A nanobody series against a nitroreductase domain-containing protein

The starting design is a nanobody (VHH) that lies across several loops and strands of its target, a nitroreductase domain-containing protein, using all three CDRs and part of its framework.

Target sequence: MTEPQLLAYSPAPAAQPAPPRGESREAVDLPRPMLDNDVPLMAALATRMSSREFAATPLPPATLGTMLWAADGINRPASGGRTAPSAHAFNEIDVYVALPAGVYRYDAPAHRLVLKHAVDARNLTGYQDFVGRAPLDLVYVVRTSAILDMPPRQRDMFSAIAAGAIAQNVSLYCAAAGIGTVVRCWIDHRLLADALRLNEDELPILAQTVGYRTGGTPSHA

Starting nanobody: QVQLVESGGGLVQPGGSLRLSCAASGFTLKHVYDNWVRQPPGKGLEWVSGINWDGSSTTYADSVEGRFTIIRDNDKKMVYLQMTSLKTEDTAVYYCARYDLAKLSDNFDHEGQGTQVTVSS

This is the structural model for those sequences.
Amino acid sequence: MTEPQLLAYSPAPAAQPAPPRGESREAVDLPRPMLDNDVPLMAALATRMSSREFAATPLPPATLGTMLWAADGINRPASGGRTAPSAHAFNEIDVYVALPAGVYRYDAPAHRLVLKHAVDARNLTGYQDFVGRAPLDLVYVVRTSAILDMPPRQRDMFSAIAAGAIAQNVSLYCAAAGIGTVVRCWIDHRLLADALRLNEDELPILAQTVGYRTGGTPSHA
Amino acid sequence: QVQLVESGGGLVQPGGSLRLSCAASGFTLKHVYDNWVRQPPGKGLEWVSGINWDGSSTTYADSVEGRFTIIRDNDKKMVYLQMTSLKTEDTAVYYCARYDLAKLSDNFDHEGQGTQVTVSS
């Protein structure tokens, strides 16, 4: 009888390039994450569900900042370790936030939002009516150049697993905070690349709508 | 800091119209989203509508969509709320409020004294 071998994670800091100094005025520091929520994990799991009817009410900035930290924030400052896993610590997934005010990239090391494009791109993140009415949509973008050292057959799979882990962290946080969310796989890469001002090595692979619920929303059976 | 001054409230009958005005400093910041919020008698603050920095995106609470229109005039540093088909449920003090990503509060903050809208026959 043999025991399975466990994969060892070797967390390394995921350094994101700092924007040029002239672009620092286009970034906003987020409030520190509110870590005093005492909803047990099992209660969040018991209530987690997909929601597809959202109020347009914006999330407060402290709530937005806490949600983004839960998604992929730094929770081990000494090593730069993240709340979400990444195979071999490539940290190849960037979290973009589409708000009415604009499109931002979450800068996890600095815990801030970097303005990428001052347009309301929420409607471009998916095809359903709620996508443009909800107060925000998240887009998970893989930097394909960051994973060239992965075996070629595994690059798509590991990127999808990393994005899914981030999305599930958001889903659990939302359940604990009484916020609705739904993960969406149907996205138009070409429209999003322009709206998010993505480089040629950046590919959006998953989106997630977030907002307060307007009432009970039946999932499709 | 930023001072927001609301005006234009008053007493109207159901079905009537009003236009609220908000004089807003801090004007055309690209990461800023200006909002109307209201406080009905004996209740907490309730978000009504929002508009982004260049006016290209507007949002509305379900209860007012189709009846209220938010408008921005950056040259005059004004935000307006055009209200039509008013109902008694719209009775409230209305505030303009700026959604600022750097704020630590979990609630909408308002900075002005507000303007009273009373809808009664």

Numbering runs sequentially along each chain, with no antibody scheme. However plausible they look, the structures and binding effects here are computed, not measured.

The target offers a proline-rich stretch from A56 to P61. Against it rest the binder's framework W47 and CDR3 residues Y99 and F108, with Y99 also hydrogen-bonding to the backbone of target L59. Binder L101 sits on a hydrophobic patch formed by target strand residues V28, L99 and Y104, and binder L104 covers target P31. In CDR1, K30 leans on target A118, H31 on target V28 and Y104, and Y33 on target P100. In CDR2, W53 hydrogen-bonds to the backbone of target A118, and S57 to target D120. Each design is made from and compared with the best so far, called the parent.

1. S105F, in CDR3, is predicted to destabilize the complex. The serine only grazes target P61 and A62, and with phenylalanine the binder has no reliable placement. This edge may not suit a large hydrophobic group, though such light contacts explain little. The start remains the parent.

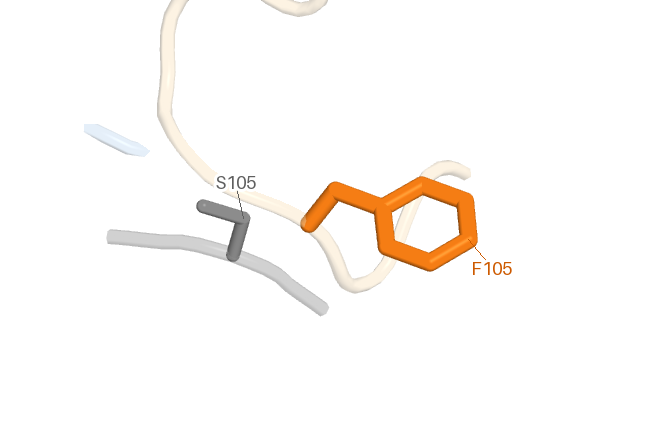
S105F, with the old side chain gray and the new one orange; target residues, blue in the close-ups, are too distant to be drawn here. Dashes in these pictures mark polar contacts in a single prediction; the text follows the consensus of the predictions, so the two can differ.

2. H31W has a negative predicted effect and is dropped. The histidine lies against target V28 and Y104, whereas the tryptophan design cannot be positioned with confidence. An indole may be too bulky for the space over these strands.

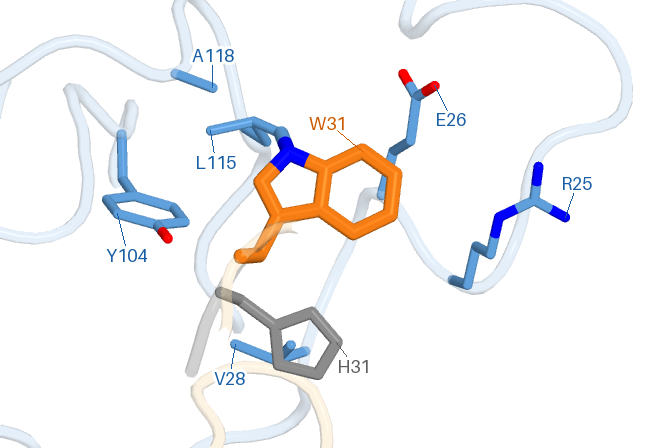
H31W beside target E26, V28, Y104, L115 and A118.

3. K103S/N107S, both in CDR3, is predicted to stabilize the complex and becomes the parent. The lysine only brushes target P31 and P61, while its serine replacement settles against P61. Neither residue at binder position 107 holds a lasting contact. Elsewhere, binder Y33 gains target A101 and binder L101 gains target L113. Shedding a long, charged side chain may let the loop seat more closely, but the two swaps are not tested apart.

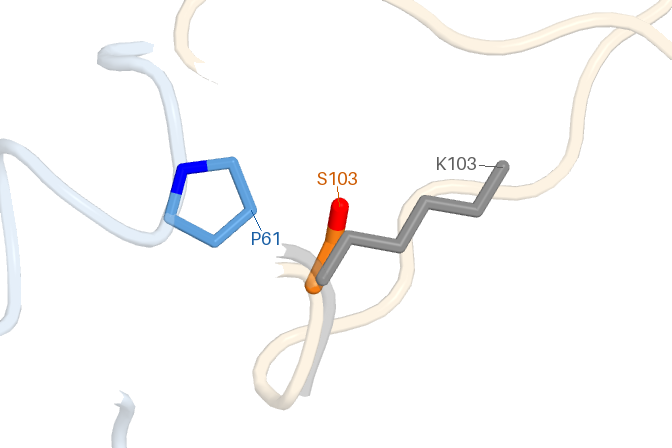
K103S next to target P61.

4. For N52F, in CDR2, the predicted effect is strongly negative. The asparagine skims target loop residues P100 and A101, and the phenylalanine design finds no dependable binding mode, so it is discarded. A light contact need not mean spare room, and the ring probably crowds this loop.

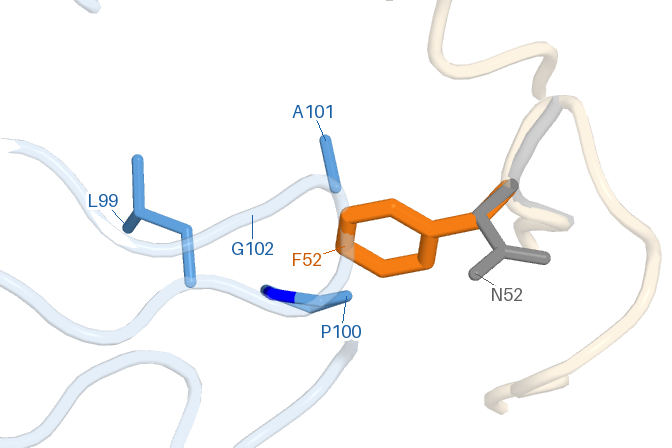
N52F overlaid on the parent's pose, with target L99, P100, A101 and G102.

5. Y99A is predicted to destabilize the complex greatly, and the parent stays. The tyrosine lies against target P58 and P61 and hydrogen-bonds to the backbone of target L59. Aromatic rings pair well with the flat faces of prolines. Alanine offers neither ring nor hydroxyl, which likely explains why its complex is poorly defined.

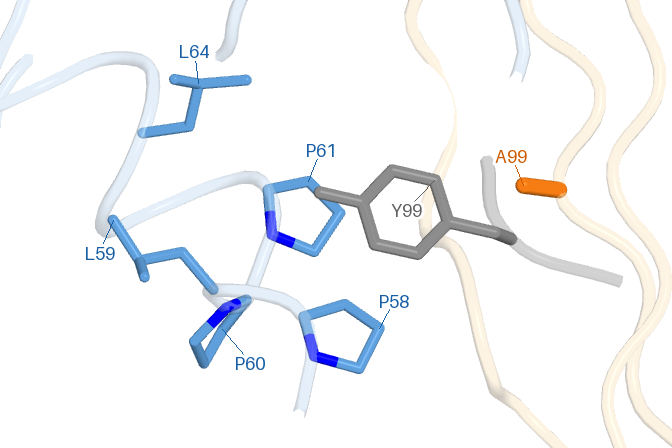
Y99A on the parent's pose, among target P58, L59, P60, P61 and L64.

6. S57Y has a large negative predicted effect and is not kept. Serine sits close against target D120, where a short hydroxyl side chain is a natural partner for the carboxylate. Tyrosine carries its hydroxyl much farther out and presumably overshoots, although the model is too uncertain to show where it goes.

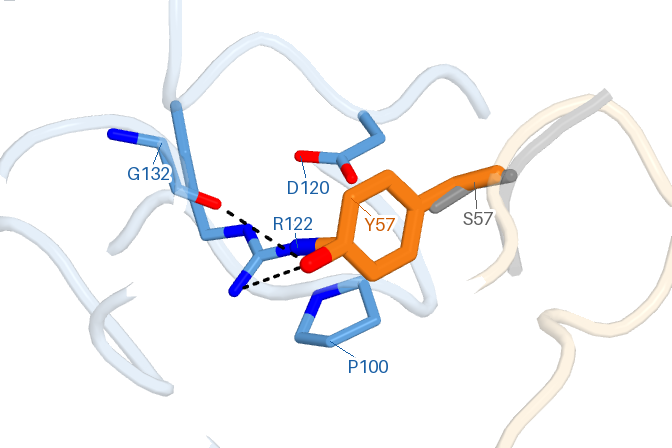
S57Y with target P100, D120, R122 and G132.

7. K30S/H31F, in CDR1, is predicted to destabilize the complex. In the current parent, K30 rests on target A118 and H31 hydrogen-bonds to target E26. The new serine only just reaches target E26 and Y104, while the phenylalanine lies against target Y104, L115 and A118. The added hydrophobic contact apparently does not repay the lost hydrogen bond and lysine packing. Neither swap is retained.

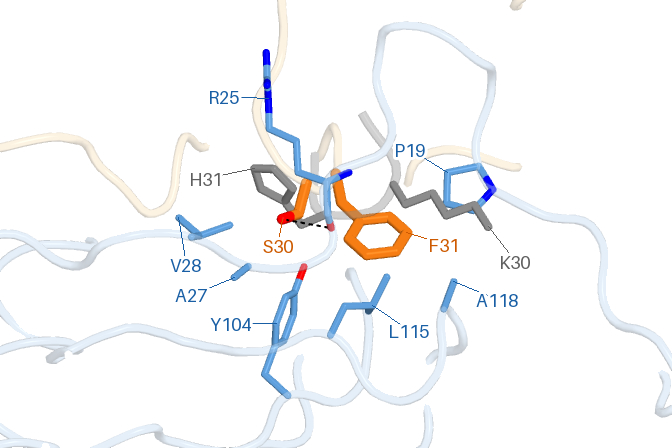
K30S/H31F, with the parent overlaid on the new pose, near target V28, Y104, L115 and A118.

8. With L101V, the predicted effect is sharply negative, so leucine stays. It spans target V28, Y104 and L113, whereas the valine design has no settled position. Valine is also hydrophobic, but it is shorter and branches nearer the backbone, which suggests that this patch requires reach as well.

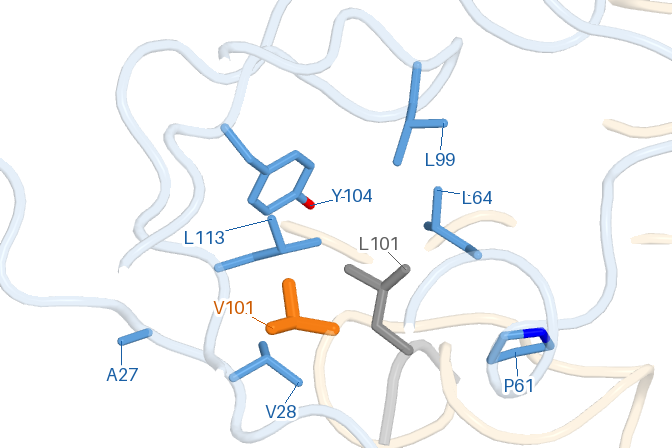
L101V on the parent's pose, facing target V28, L99, Y104 and L113.

9. K30M/N52F is predicted to destabilize the complex severely and is set aside. The parent's K30 contacts target A118 and its N52 borders target P100 and A101, but neither replacement can be located reliably. N52F does comparable damage alone in design 4, so it could account for the result, leaving methionine's effect unknown.

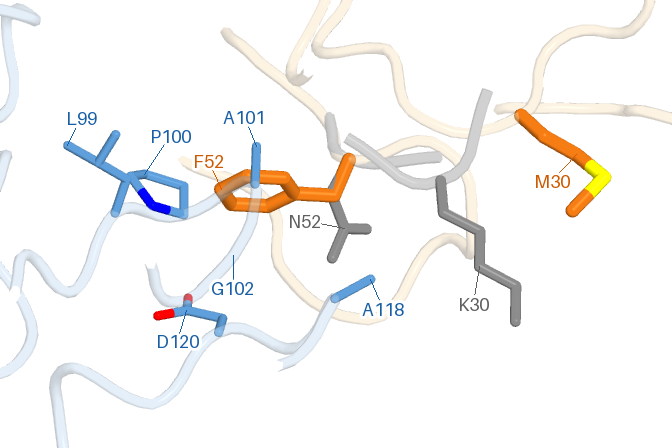
K30M/N52F on the parent's pose, with target P100, A101, A118 and D120.

10. The predicted effect of H31F/Y33V/W53L is strongly negative, and the parent is unchanged. These swaps replace the histidine bonded to target E26, the tyrosine covering target P100 and A101, and the tryptophan bonded to the backbone of target A118. No convincing arrangement emerges. None of the new side chains can hydrogen-bond, which may matter, but the blame cannot be divided.

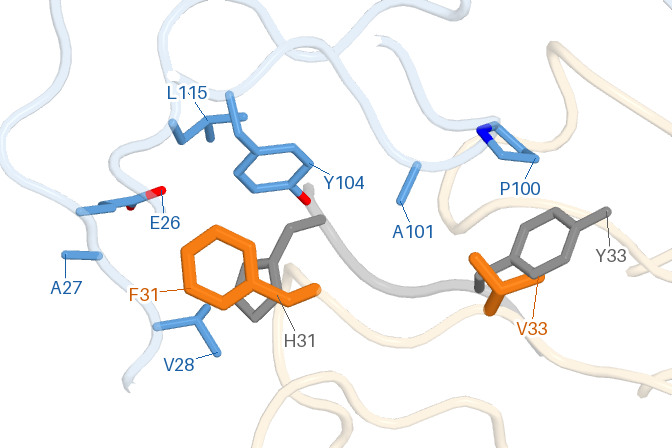
H31F and Y33V near target E26, V28, P100, A101 and Y104.

11. Y33R/Y99W/S103I is predicted to destabilize the complex heavily and goes no further. The two tyrosines lie on target prolines, Y33 on P100 and Y99 on P58 and P61, and the serine also meets P61. The new contacts are unresolved. Adding charge at one site and bulk at the other could spoil both fits.

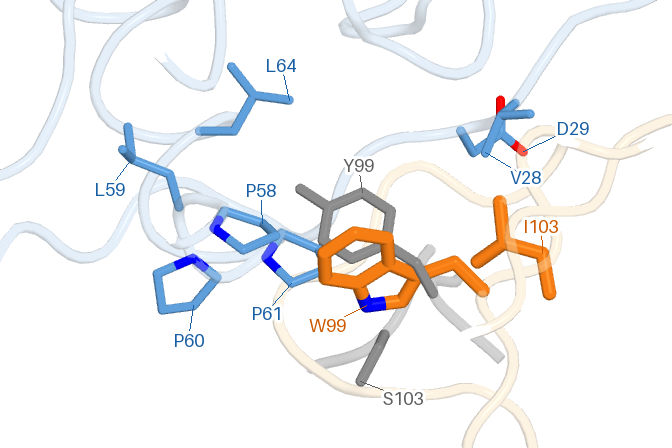
Y99W and S103I on the parent's pose, with target V28, D29 and P58 to P61.

12. S57N/Y99R also has a large negative predicted effect and is rejected. The original residues hydrogen-bond to target D120 and the target L59 backbone, respectively, and without them the binder's orientation is uncertain. Both replacements can donate hydrogen bonds, but their geometry differs, and arginine probably substitutes poorly for a ring against prolines.

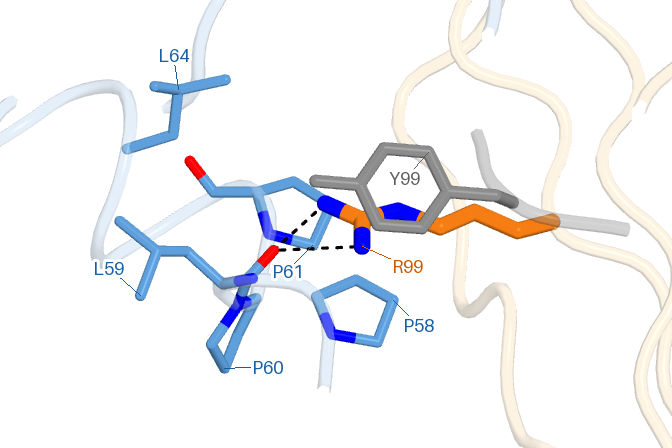
Y99R beside target P58, L59, P60, P61 and L64.

13. T59N, at the far edge of CDR2, is predicted to stabilize the complex greatly and becomes the parent. Threonine scarcely reaches target P100 and R122, whereas asparagine hydrogen-bonds to R122, in a helix. Its amide extends farther than the threonine hydroxyl, plausibly just enough to accept a bond from the arginine. Binder N52 also closes onto target A101, while binder K30 loosens from target A118.

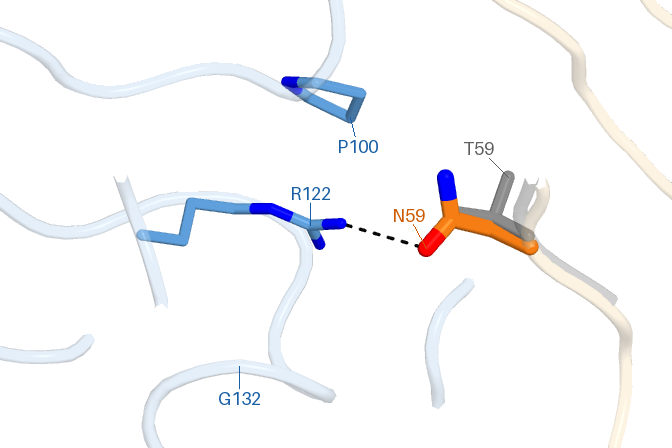
T59N with target P100, R122 and G132.

14. K30M/S105W/S107F leaves predicted stability essentially unchanged, and the parent is kept. Methionine, like lysine, only grazes target A118. Binder S105 has a backbone-to-backbone hydrogen bond with target A62, while the tryptophan makes no persistent contact. Binder F107 reaches target P58, but binder F108 loses that same proline, so the extra ring seems merely to exchange one contact for another.

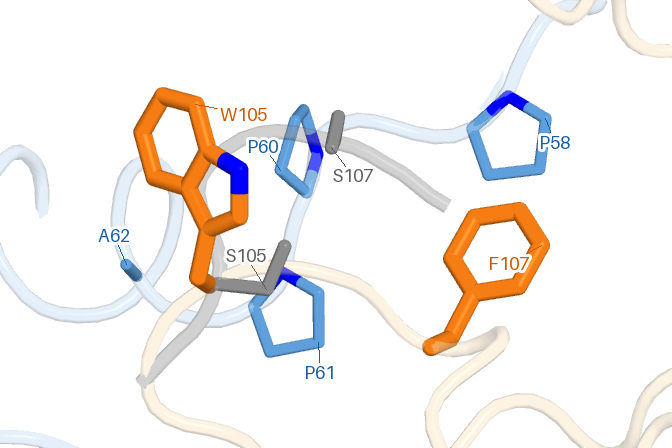
S105W and S107F near target P58, P60, P61 and A62.

15. N59Q/L101F/D106F is predicted to destabilize the complex greatly and is dropped. In the parent, N59 bonds to target R122, L101 lies on target Y104 and L113, and D106 rests against target M34. All three side chains grow, and the model gives no trustworthy placement. Overfilling is a reasonable guess, but no swap is isolated.

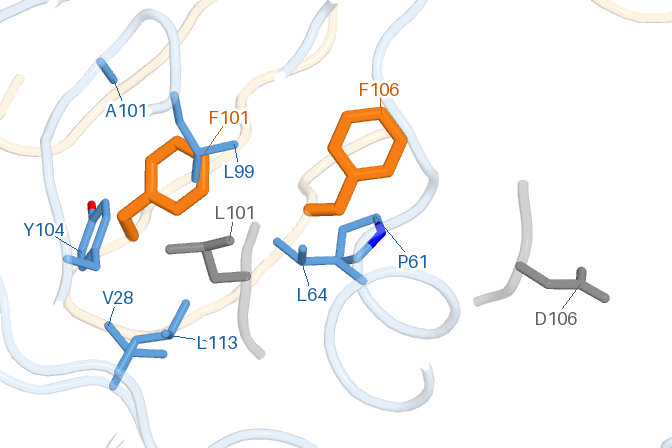
L101F and D106F on the parent's pose, with target V28, L99, Y104 and L113.

16. For V32R/D100V/L101T, the predicted effect is strongly negative, so the parent stands. Binder V32 and D100 have only glancing contact with target A101 and P61, respectively, while L101 occupies the hydrophobic patch. The new interface is ill defined. Given design 8, a short, polar threonine is a likely liability, though the two charge changes may contribute.

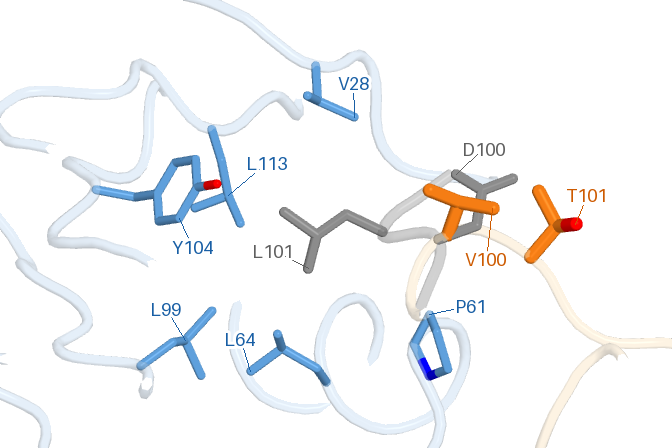
D100V and L101T on the parent's pose, with target V28, P61, Y104 and L113.

17. D100N/L104M/S107G, all in CDR3, has a positive predicted effect and is carried forward. Asparagine still only brushes target P61, methionine takes over the contact with target P31, and glycine grazes target P61 instead of P60. Binder L101 gains target L99. Meanwhile, binder N52 and W53 lose hydrogen bonds to the target backbone at P100 and A118, and binder S103 eases off target P61. CDR3 may sit more comfortably, but these contacts do not clearly explain the gain.

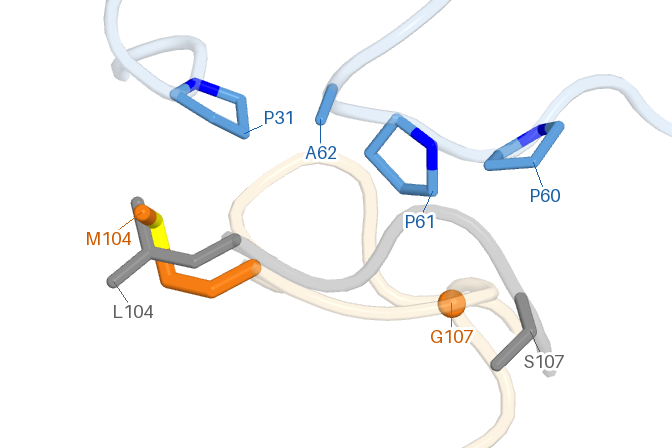
L104M and S107G with target P31, P60, P61 and A62.

Design 17 ranks best overall. It carries T59N/D100N/K103S/L104M/N107G relative to the start, and its confidently modelled complex is predicted to be far more stable.

Final nanobody: QVQLVESGGGLVQPGGSLRLSCAASGFTLKHVYDNWVRQPPGKGLEWVSGINWDGSSTNYADSVEGRFTIIRDNDKKMVYLQMTSLKTEDTAVYYCARYNLASMSDGFDHEGQGTQVTVSS

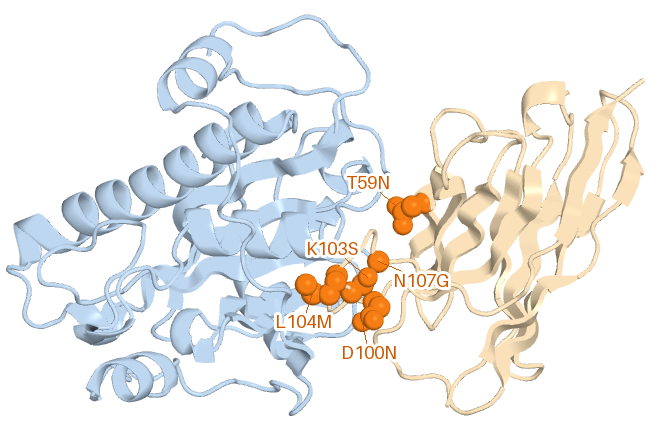
The whole final complex, with the target pale blue, the binder pale orange and side chains that differ from the start as orange spheres.

The predictions favor a binder that covers this target's prolines with aromatic rings: W47, Y99 and F108 around target P58, with Y99 also bonding to the backbone, and Y33 on target P100. They favor leucine at binder position 101 for the patch of target V28, L99, Y104 and L113, and a hydrophobic methionine or leucine at binder position 104 over target P31. Around this core, they prefer compact polar partners: H31 for target E26, S57 for target D120 and especially N59 for target R122. Small residues at binder positions 103 and 107 accompany gains, though only in combined swaps. The changes to avoid are large rings at binder positions 31, 52 and 57, shortening L101, and stripping the ring from Y99. Extra aromatics at binder positions 105 and 107 bring no predicted benefit in the designs tried.